The target is a B12-binding domain-containing protein from Firmicutes bacterium ADurb.Bin262, or possibly one domain of it. The site is a largely helical patch of nonpolar side chains bordered by charged ones.

Target sequence: MAEDINGYFKAVSQRLARFDRDATVEFCLGLLEDGKVTVAVLYEQILAPALNAITIARADEDRLIWQEHAMTSIVRSVIECARPYVLKERDALGNAGKAGRVILVCPEDEYHELGIRMGADFYTIAGFEALFIGANTPRVNILSAVEQLKPDVVNIGVSNFLHLVALKKIIAALRDDLAPGIAITVSGSAFSRTGMDAAEFGADNILNTFEDIAAFGRNRYETGI

Starting minibinder, 63 residues: SKMTPEEKEDLRQGKELYKKVKAEVEKEGLTAKQATKLILSYADEYNDKVLVYALENIMKFLQ

Computed backbone of the complex, before any changes:
């Protein structure tokens, strides 16, 4: 089991290293089609680690950051092509229609969107109707989207700890201007560096893994009597 | 290129806030979490650029 995942990780990493989009997509979709991995395993144990293993020497960062961008673009293609398998896993769990609507967004100047796109698929598997609005989204547009779409959950993704400033102001605005019944969840790596927790921002949860999101969904439809 | 008057004022306020928070970090032995909370407690007083400047520099100081 763990040895199989390591082999898949190496195979994906090799395809990414030669910037081969078609080979990477074909291999990853084959793993899903053949039932070798779930979407969560593919995302959390193969794709994310393969991207995190990319190393660019600091002396070369200005010249070679395109490599990280290209590999990120290829992984985004895998995620987009995985949609039928996301829906299949949701349906196999009996989760369709159970959990309400979530919108997912990254605030202004937050450009790292792969994690929150993976999160959108995890929310879908957990039974939410999930809509990723976009990265680099100004506060006024986040508020406008929430006002129009009237979601049950707003998930805000923040990877850069400097963006905790914007996050605090967005949450305060959501609490002041919009329905108090909206759950606000946060995700991303910004919290670990500072040690901050959800309550300190007025958020309900920090959700970083598939299991975090699945448990959040279960709690809502088990207690939403 | 050339900073606008608004950008100059933001920088001035950012340096002022950073110095104030750094002094408290040194006096009280604040952790990264405590320093972050202190900077964010000024969210109603300063714009985002000022808060970001202070937060960035305090985290560099604490490293």
């Amino acid at each position: 089991m763990a040895e199989d995942i390591n082999g898949y990780f190496k195979a994906v990493s090799q395809r990414l290293a030669r910037f081969d989009r078609d080979a990477t997509v074909e291999f990853c979709l084959g793993l899903l089609e053949d039932g070798k991995v779930t979407v969560a395993v593919l995302y959390e144990q193969i794709l994310a680690p393969a991207l995190n293993a990319i190393t660019i020497a600091r002396a070369d960062e200005d010249r070679l950051i395109w490599q990280e961008h290209a590999m990120t673009s290829i992984v985004r293609s895998v995620i987009e092509c995985a949609r039928p398998y996301v829906l299949k896993e949701r349906d196999a769990l009996g989760n369709a229609g159970k959990a309400g609507r979530v919108i997912l967004v990254c605030p202004e100047d937050e450009y790292h969107e792969l994690g929150i796109r993976m999160g959108a698929d995890f929310y879908t598997i957990a039974g939410f109707e999930a809509l990723f609005i976009g990265a680099n989204t100004p506060r006024v547009n986040i508020l406008s989207a929430v006002e129009q779409l009237k979601p049950d959950v707003v998930n805000i993704g923040v990877s850069n700890f400097l963006h905790l400033v914007a996050l605090k102001k967005i949450i305060a605005a959501l609490r002041d201007d919009l329905a108090p019944g909206i759950a606000i969840t946060v995700s991303g790596s910004a919290f670990s560096r500072t040690g901050m927790d959800a309550a300190e921002f007025g958020a309900d949860n920090i959700l970083n893994t598939f299991e975090d999101i699945a448990a959040f969904g279960r709690n809502r439809y088990e207690t939403g009597i | 290129s050339k900073m606008t008057p608004e950008e100059k004022e933001d920088l001035r306020q950012g340096k002022e806030l950073y110095k104030k928070v750094k002094a408290e970090v040194e006096k009280e032995g604040l952790t990264a979490k405590q320093a972050t909370k202190l900077i964010l407690s000024y969210a109603d007083e300063y714009n985002d650029k000022v808060l970001v400047y202070a937060l960035e520099n305090i985290m560099k100081f604490l490293q």

Every verdict on binding here rests on computed assessments of predicted structures, with nothing measured.

One stretch of the site carries the target's Phe161, Leu162, Val165, Lys168 and Lys169, and another runs from Arg193 to Phe201. The binder meets them mainly with its second and third helices. Each round edits the parent sequence, meaning the best binder so far, which at first is the starting design.

Q: Is the Leu40Phe/Ala43Val variant predicted to be the better binder here?

A: No, predicted worse. In the parent's second helix, Leu40 rests against the target's Val165, Lys168 and Phe201, while the backbone of Ala43 hydrogen-bonds to target Lys169. The variant yields no reliable bound structure, so neither edit can be singled out.

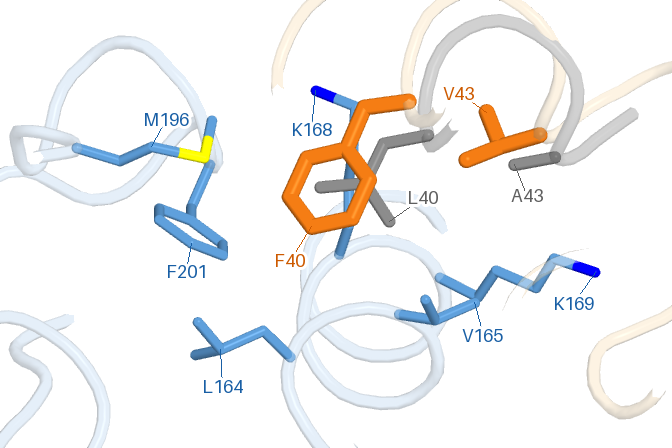
Leu40Phe/Ala43Val is shown with old side chains in gray, new ones in orange, and target residues including Val165, Lys169 and Phe201 in blue. Each close-up shows one of several predicted models, with close polar atoms joined by dashes; a bond that most other predictions lack is treated as absent in the text.

Q: Would you expect Asp48Ser/Gln63Lys to loosen this binder's hold on the target?

A: Yes, the predicted hold loosens greatly. Asp48, in the third helix, touches target Val165 and forms a salt bridge with target Lys169, whereas the terminal Gln63 only grazes target Arg193. Losing the salt bridge is a plausible cause, but the edits come together and the variant cannot be placed with confidence.

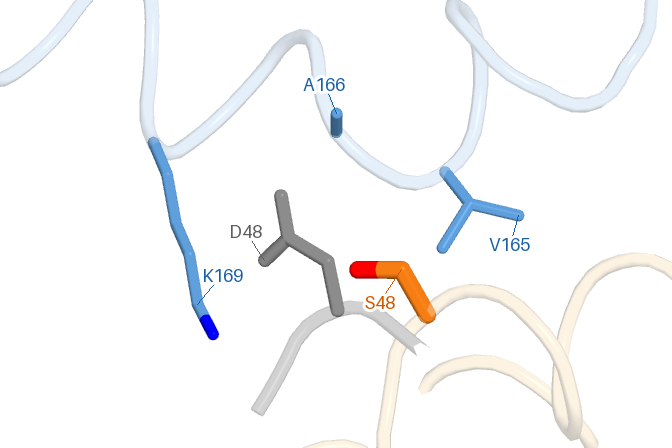
Asp48Ser is shown beside target Val165, Ala166 and Lys169.

Q: Is Leu40Met/Ala43Ser harmful or helpful?

A: Harmful, by the prediction. Met40 keeps leucine's contacts with target Lys168 and Phe201 but loses Val165. The backbone hydrogen bonds to target Lys169 disappear from both position 43 and the binder's loop residue Tyr46. A new salt bridge from binder Lys33 to target Asp197 apparently does not compensate.

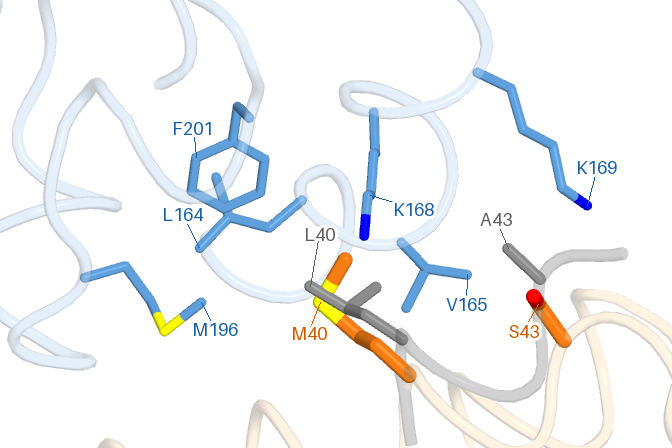
Leu40Met/Ala43Ser is shown with target Val165, Lys168, Lys169 and Phe201.

Q: Good or bad for binding: Ala43Val?

A: Neither good nor bad, as computed, so the parent sequence stays. Valine keeps the backbone hydrogen bond to target Lys169 and adds packing against Lys168 and Lys169, to no evident benefit. Its harmlessness alone points to Leu40Phe as the likely trouble in the first round.

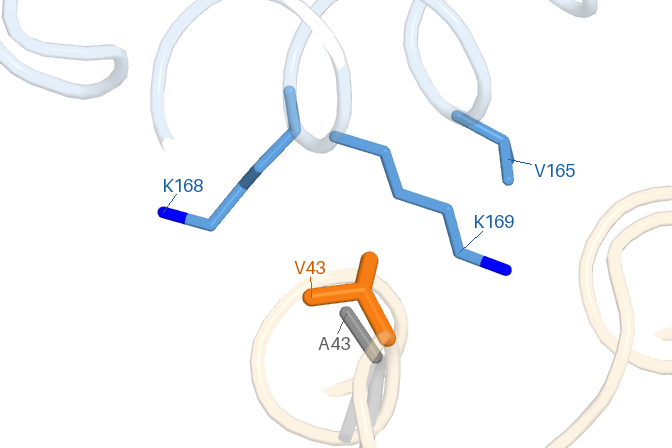
Ala43Val is shown beside target Val165, Lys168 and Lys169.

Q: Is the Lys33Leu variant predicted to be the better binder here?

A: No, predicted far worse. Lys33, in the second helix, lies against target Gly195 and Met196, pairs with Glu200, and shares a backbone-to-backbone hydrogen bond with Thr194. The leucine variant has no trustworthy placement. Leucine cannot make a salt bridge, which suggests that positive charge matters at this acidic edge of the site.

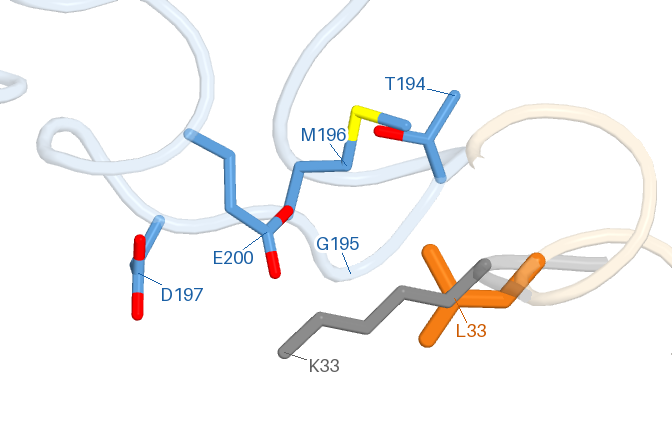
Lys33Leu is shown with target Thr194, Gly195, Met196, Asp197 and Glu200.

Q: Would you expect Ala32Ile/Glu56Tyr to loosen this binder's hold on the target?

A: No, it tightens the predicted hold, and both edits enter the parent sequence. In the second helix, Ile32 packs against target Thr194, which alanine hardly reaches. In the third, Tyr56 lies on target Leu162, as glutamate does. Elsewhere, binder Lys37 gains a salt bridge with target Glu200, and binder Ala43 meets target Lys168. Fuller packing at Thr194 may explain the gain, though this round does not separate the edits.

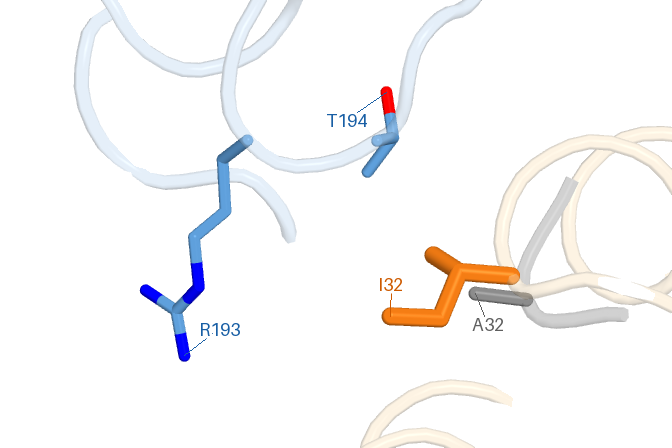
Ala32Ile is shown beside target Arg193 and Thr194.

Q: Is Leu40Met, on its own, harmful or helpful?

A: Harmful, the prediction suggests. Methionine retains leucine's contacts with target Val165, Lys168 and Phe201 and also reaches Leu164. However, binder Ala43 loses its packing on target Lys168, and binder Tyr46 its hydrogen bond to target Lys169. The longer side chain may shift how the helix and following loop sit.

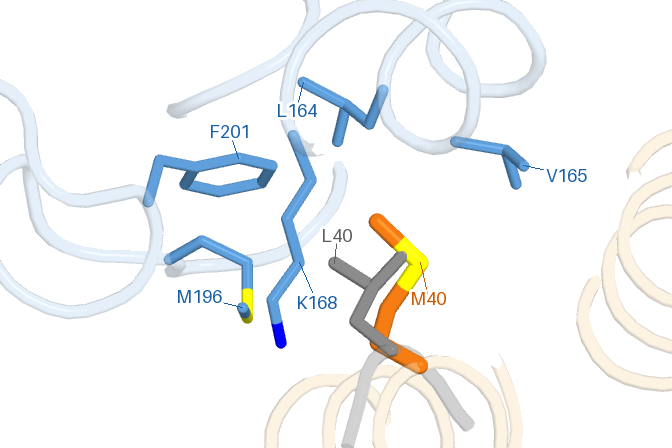
Leu40Met is shown among target Leu164, Val165, Lys168, Met196 and Phe201.

Q: Good or bad for binding: Leu40Phe alone?

A: Bad, as modelled. The ring keeps target Val165 and Phe201, gives up Lys168, and gains Leu164 and Met196. Binder Ala43 and Tyr46 suffer the same losses as with methionine. Both replacements are hydrophobic, so leucine's advantage probably lies in its size and shape.

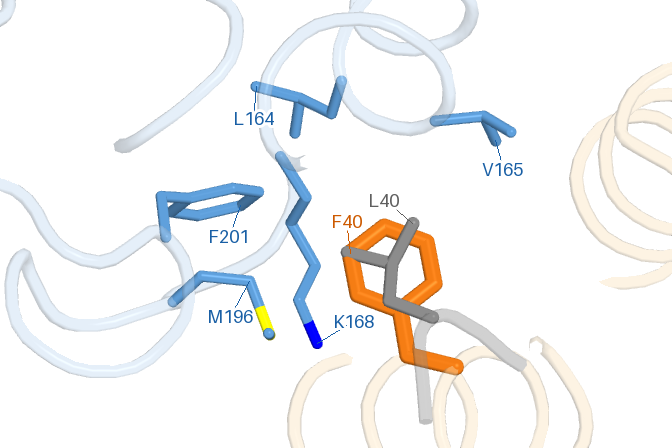
Leu40Phe is shown among target Leu164, Val165, Lys168, Met196 and Phe201.

Q: Is the Lys37Ala/Leu40Phe variant predicted to be the better binder here?

A: No, predicted far worse, and no dependable complex emerges. The parent's Lys37, in the second helix, lies against target Met196 and forms a salt bridge with Glu200. Since the drop exceeds that for Leu40Phe alone, trimming Lys37 to alanine may remove support from an already disturbed helix.

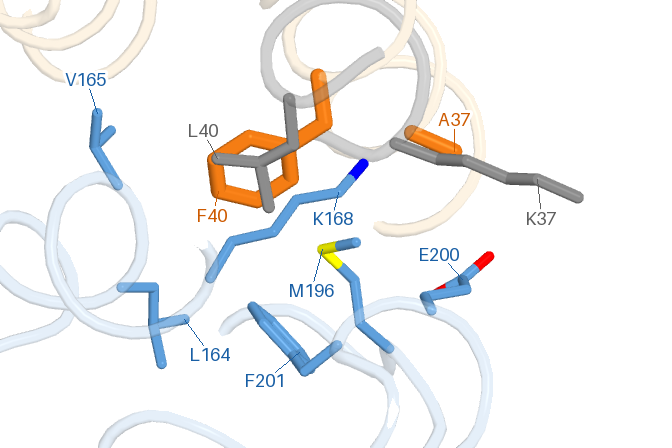
Lys37Ala/Leu40Phe is shown with target Val165, Met196, Glu200 and Phe201.

Q: Would you expect Val52Glu to loosen this binder's hold on the target?

A: No, the computed hold tightens, and Glu52 joins the parent sequence. This third-helix position touches target Leu162 and Val165 with either side chain. Glutamate's methylene groups can pack against nonpolar neighbors, but no new salt bridge or hydrogen bond appears, so the contacts leave the gain unexplained.

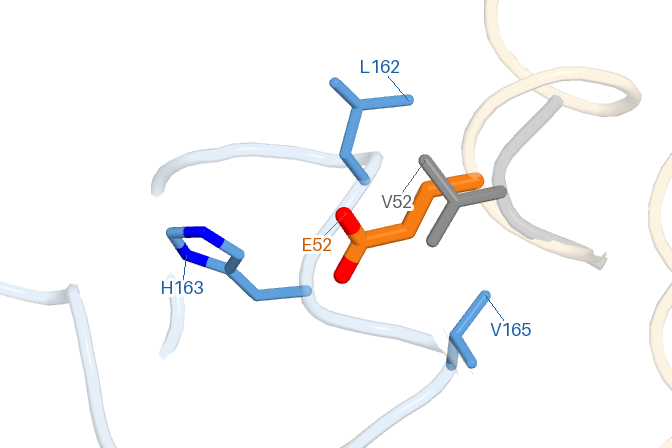
Val52Glu is shown beside target Leu162, His163 and Val165.

Q: Is Lys33Glu harmful or helpful?

A: Harmful, according to the prediction. In the current parent, Lys33 touches target Gly195 and makes its salt bridge with Asp197. Glutamate keeps the Gly195 contact but loses the bridge, and its negative charge is probably unwelcome near the target's Asp197 and Glu200.

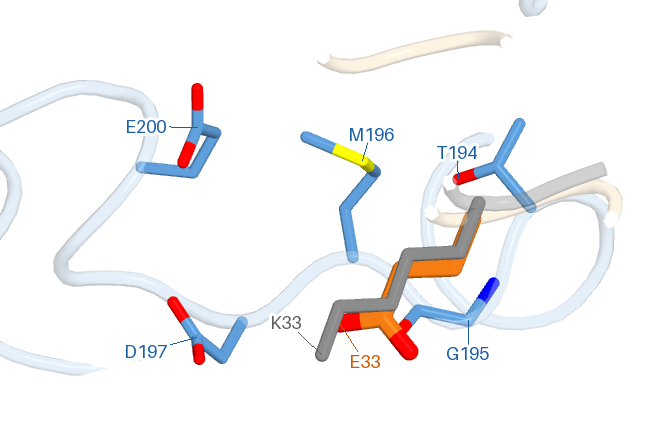
Lys33Glu is shown with target Gly195, Asp197 and Glu200.

Q: Good or bad for binding: Leu55Glu?

A: Very bad, as computed. Leu55, in the third helix, covers the target's Phe161 and Leu162. The variant's position on the target is uncertain, but a likely cause is the cost of pressing a charged group against these hydrophobic side chains. Glutamate's success one helical turn away does not carry over.

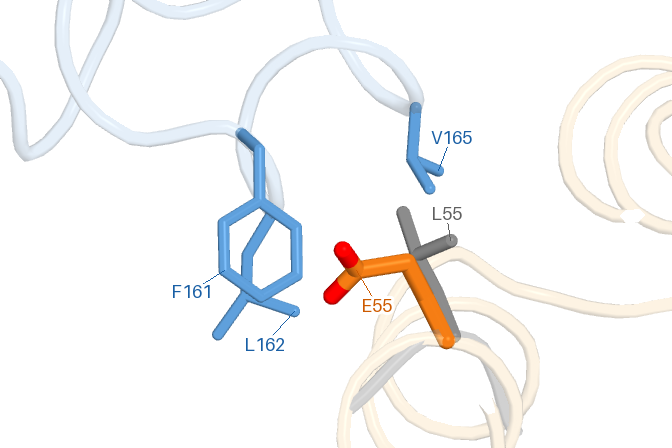
Leu55Glu, laid onto the parent's pose, is shown with target Phe161, Leu162 and Val165.

Q: Is the Asp48Glu/Glu52Val variant predicted to be the better binder here?

A: No, predicted far worse. Glu48 keeps aspartate's contact with target Val165 and its salt bridge to Lys169, adding contact with Ala166 and a bridge to Arg139. Val52 still touches target Leu162 and Val165, but binder Ala43 loses its hydrogen bond to target Lys169. Undoing Val52Glu presumably accounts for part of the drop, and the longer acid at 48 may unsettle the arrangement around Lys169.

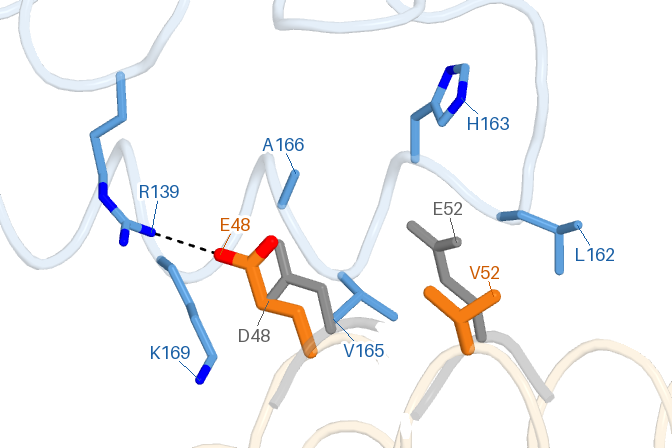
Asp48Glu/Glu52Val is shown with target Arg139, Leu162, Val165, Ala166 and Lys169.

Q: Would you expect Lys33Val to loosen this binder's hold on the target?

A: Yes, the modelled hold loosens. Valine gives up lysine's packing on target Gly195 and its bridge to Asp197, and merely brushes Thr194 and Met196. Binder Ile32 and Thr36 also lose their packing on target Thr194. Together with the leucine and glutamate results, this suggests that the position needs lysine's reach and positive charge.

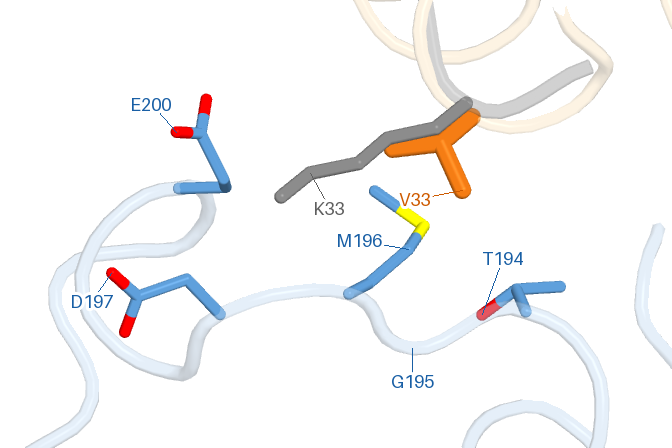
Lys33Val is shown with target Thr194, Gly195, Met196 and Asp197.

Q: Is Lys37Ile harmful or helpful?

A: Neither, by the prediction, and lysine stays. In this parent, Lys37 only skims target Met196 and Glu200. Isoleucine packs against both, and binder Met59 picks up target Arg193, without a clear benefit. The charge at 37 therefore seems dispensable in this setting.

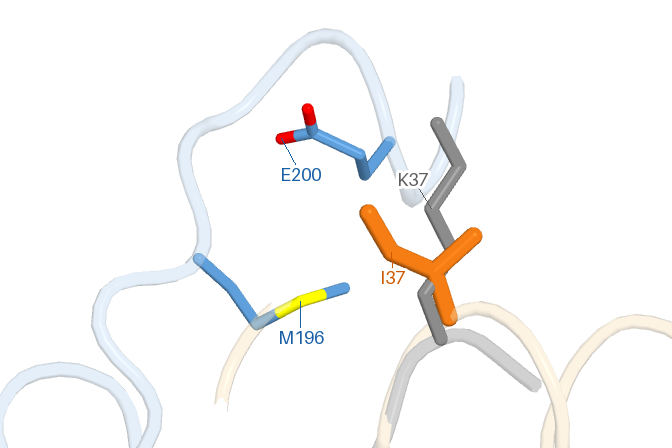
Lys37Ile is shown beside target Met196 and Glu200.

Q: Good or bad for binding: Tyr56Glu?

A: Neither good nor bad, as predicted, so Tyr56 is retained. Both side chains rest on target Leu162. Because restoring the original glutamate makes little difference, Ala32Ile is the likelier source of the gain from Ala32Ile/Glu56Tyr, although the parent has since acquired Glu52.

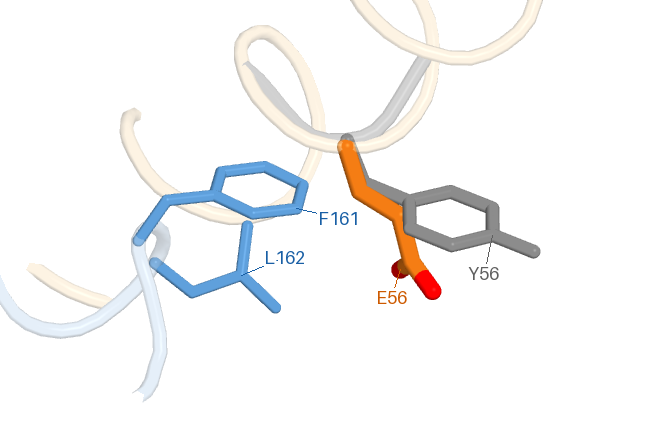
Tyr56Glu is shown beside target Phe161 and Leu162.

Q: Is the Asn47Ser variant predicted to be the better binder here?

A: Yes, predicted better, and Ser47 is kept. This residue sits in the loop between the second and third helices, and either side chain makes only glancing contact with target Lys169. Farther away, binder Lys33 regains its backbone hydrogen bond with target Thr194. Serine may let the loop settle more favorably, but the local contacts do not explain the result.

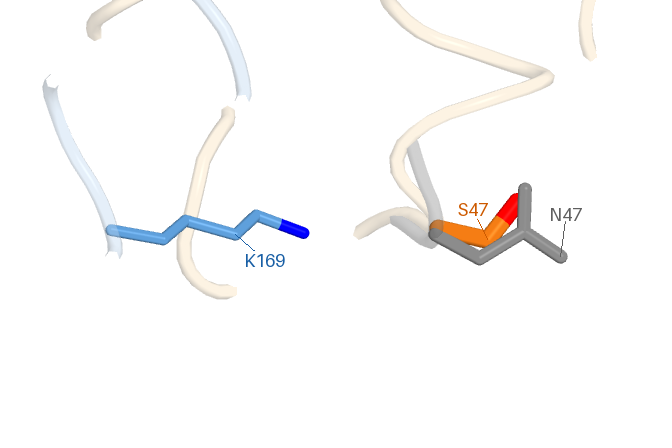
Asn47Ser is shown beside target Lys169.

The best design overall carries Ala32Ile/Asn47Ser/Val52Glu/Glu56Tyr. It is predicted to be a far better binder than the starting design, and its interface is modelled with confidence.

Final sequence: SKMTPEEKEDLRQGKELYKKVKAEVEKEGLTIKQATKLILSYADEYSDKVLEYALYNIMKFLQ

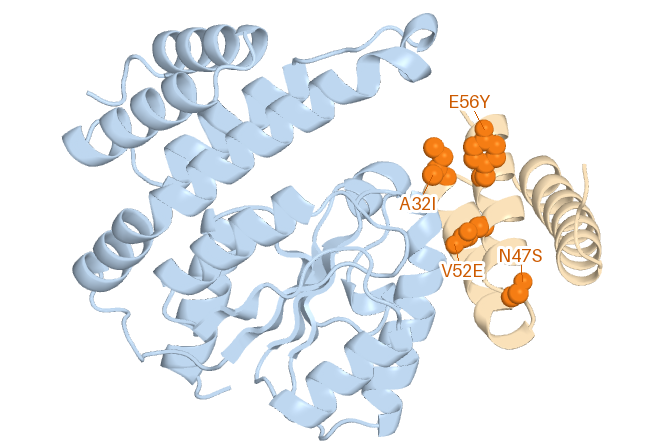
The whole final complex is shown with the target in pale blue, the binder in pale orange, and side chains that differ from the start as orange spheres.

For this target, the predictions favor a hydrophobic center flanked by complementary charges. In the center, binder Leu40 fits against target Leu164, Val165 and Phe201, and binder Leu55 covers target Phe161 and Leu162. The binder's Thr36, Leu51 and Met59 add packing, though no edit tests them.

On the acidic flank, the predictions favor lysine at binder position 33, within reach of target Asp197 and Glu200, and probably isoleucine at 32 against target Thr194. On the basic flank, they favor surrounding target Lys169 with the binder's short acidic Asp48 and the backbones of residues 43 and 46, although Asp48 is never edited alone. Glutamate at 52 and serine at 47 are preferred for reasons the contacts do not reveal. There is some latitude at binder positions 37 (lysine or isoleucine), 43 (alanine or valine) and 56 (tyrosine or glutamate).

The predictions disfavor methionine or phenylalanine at 40, an acid at 55, and nonpolar or acidic replacements at 33. They also disfavor edits that gain new contacts while giving up the backbone hydrogen bonds to the target's Lys169.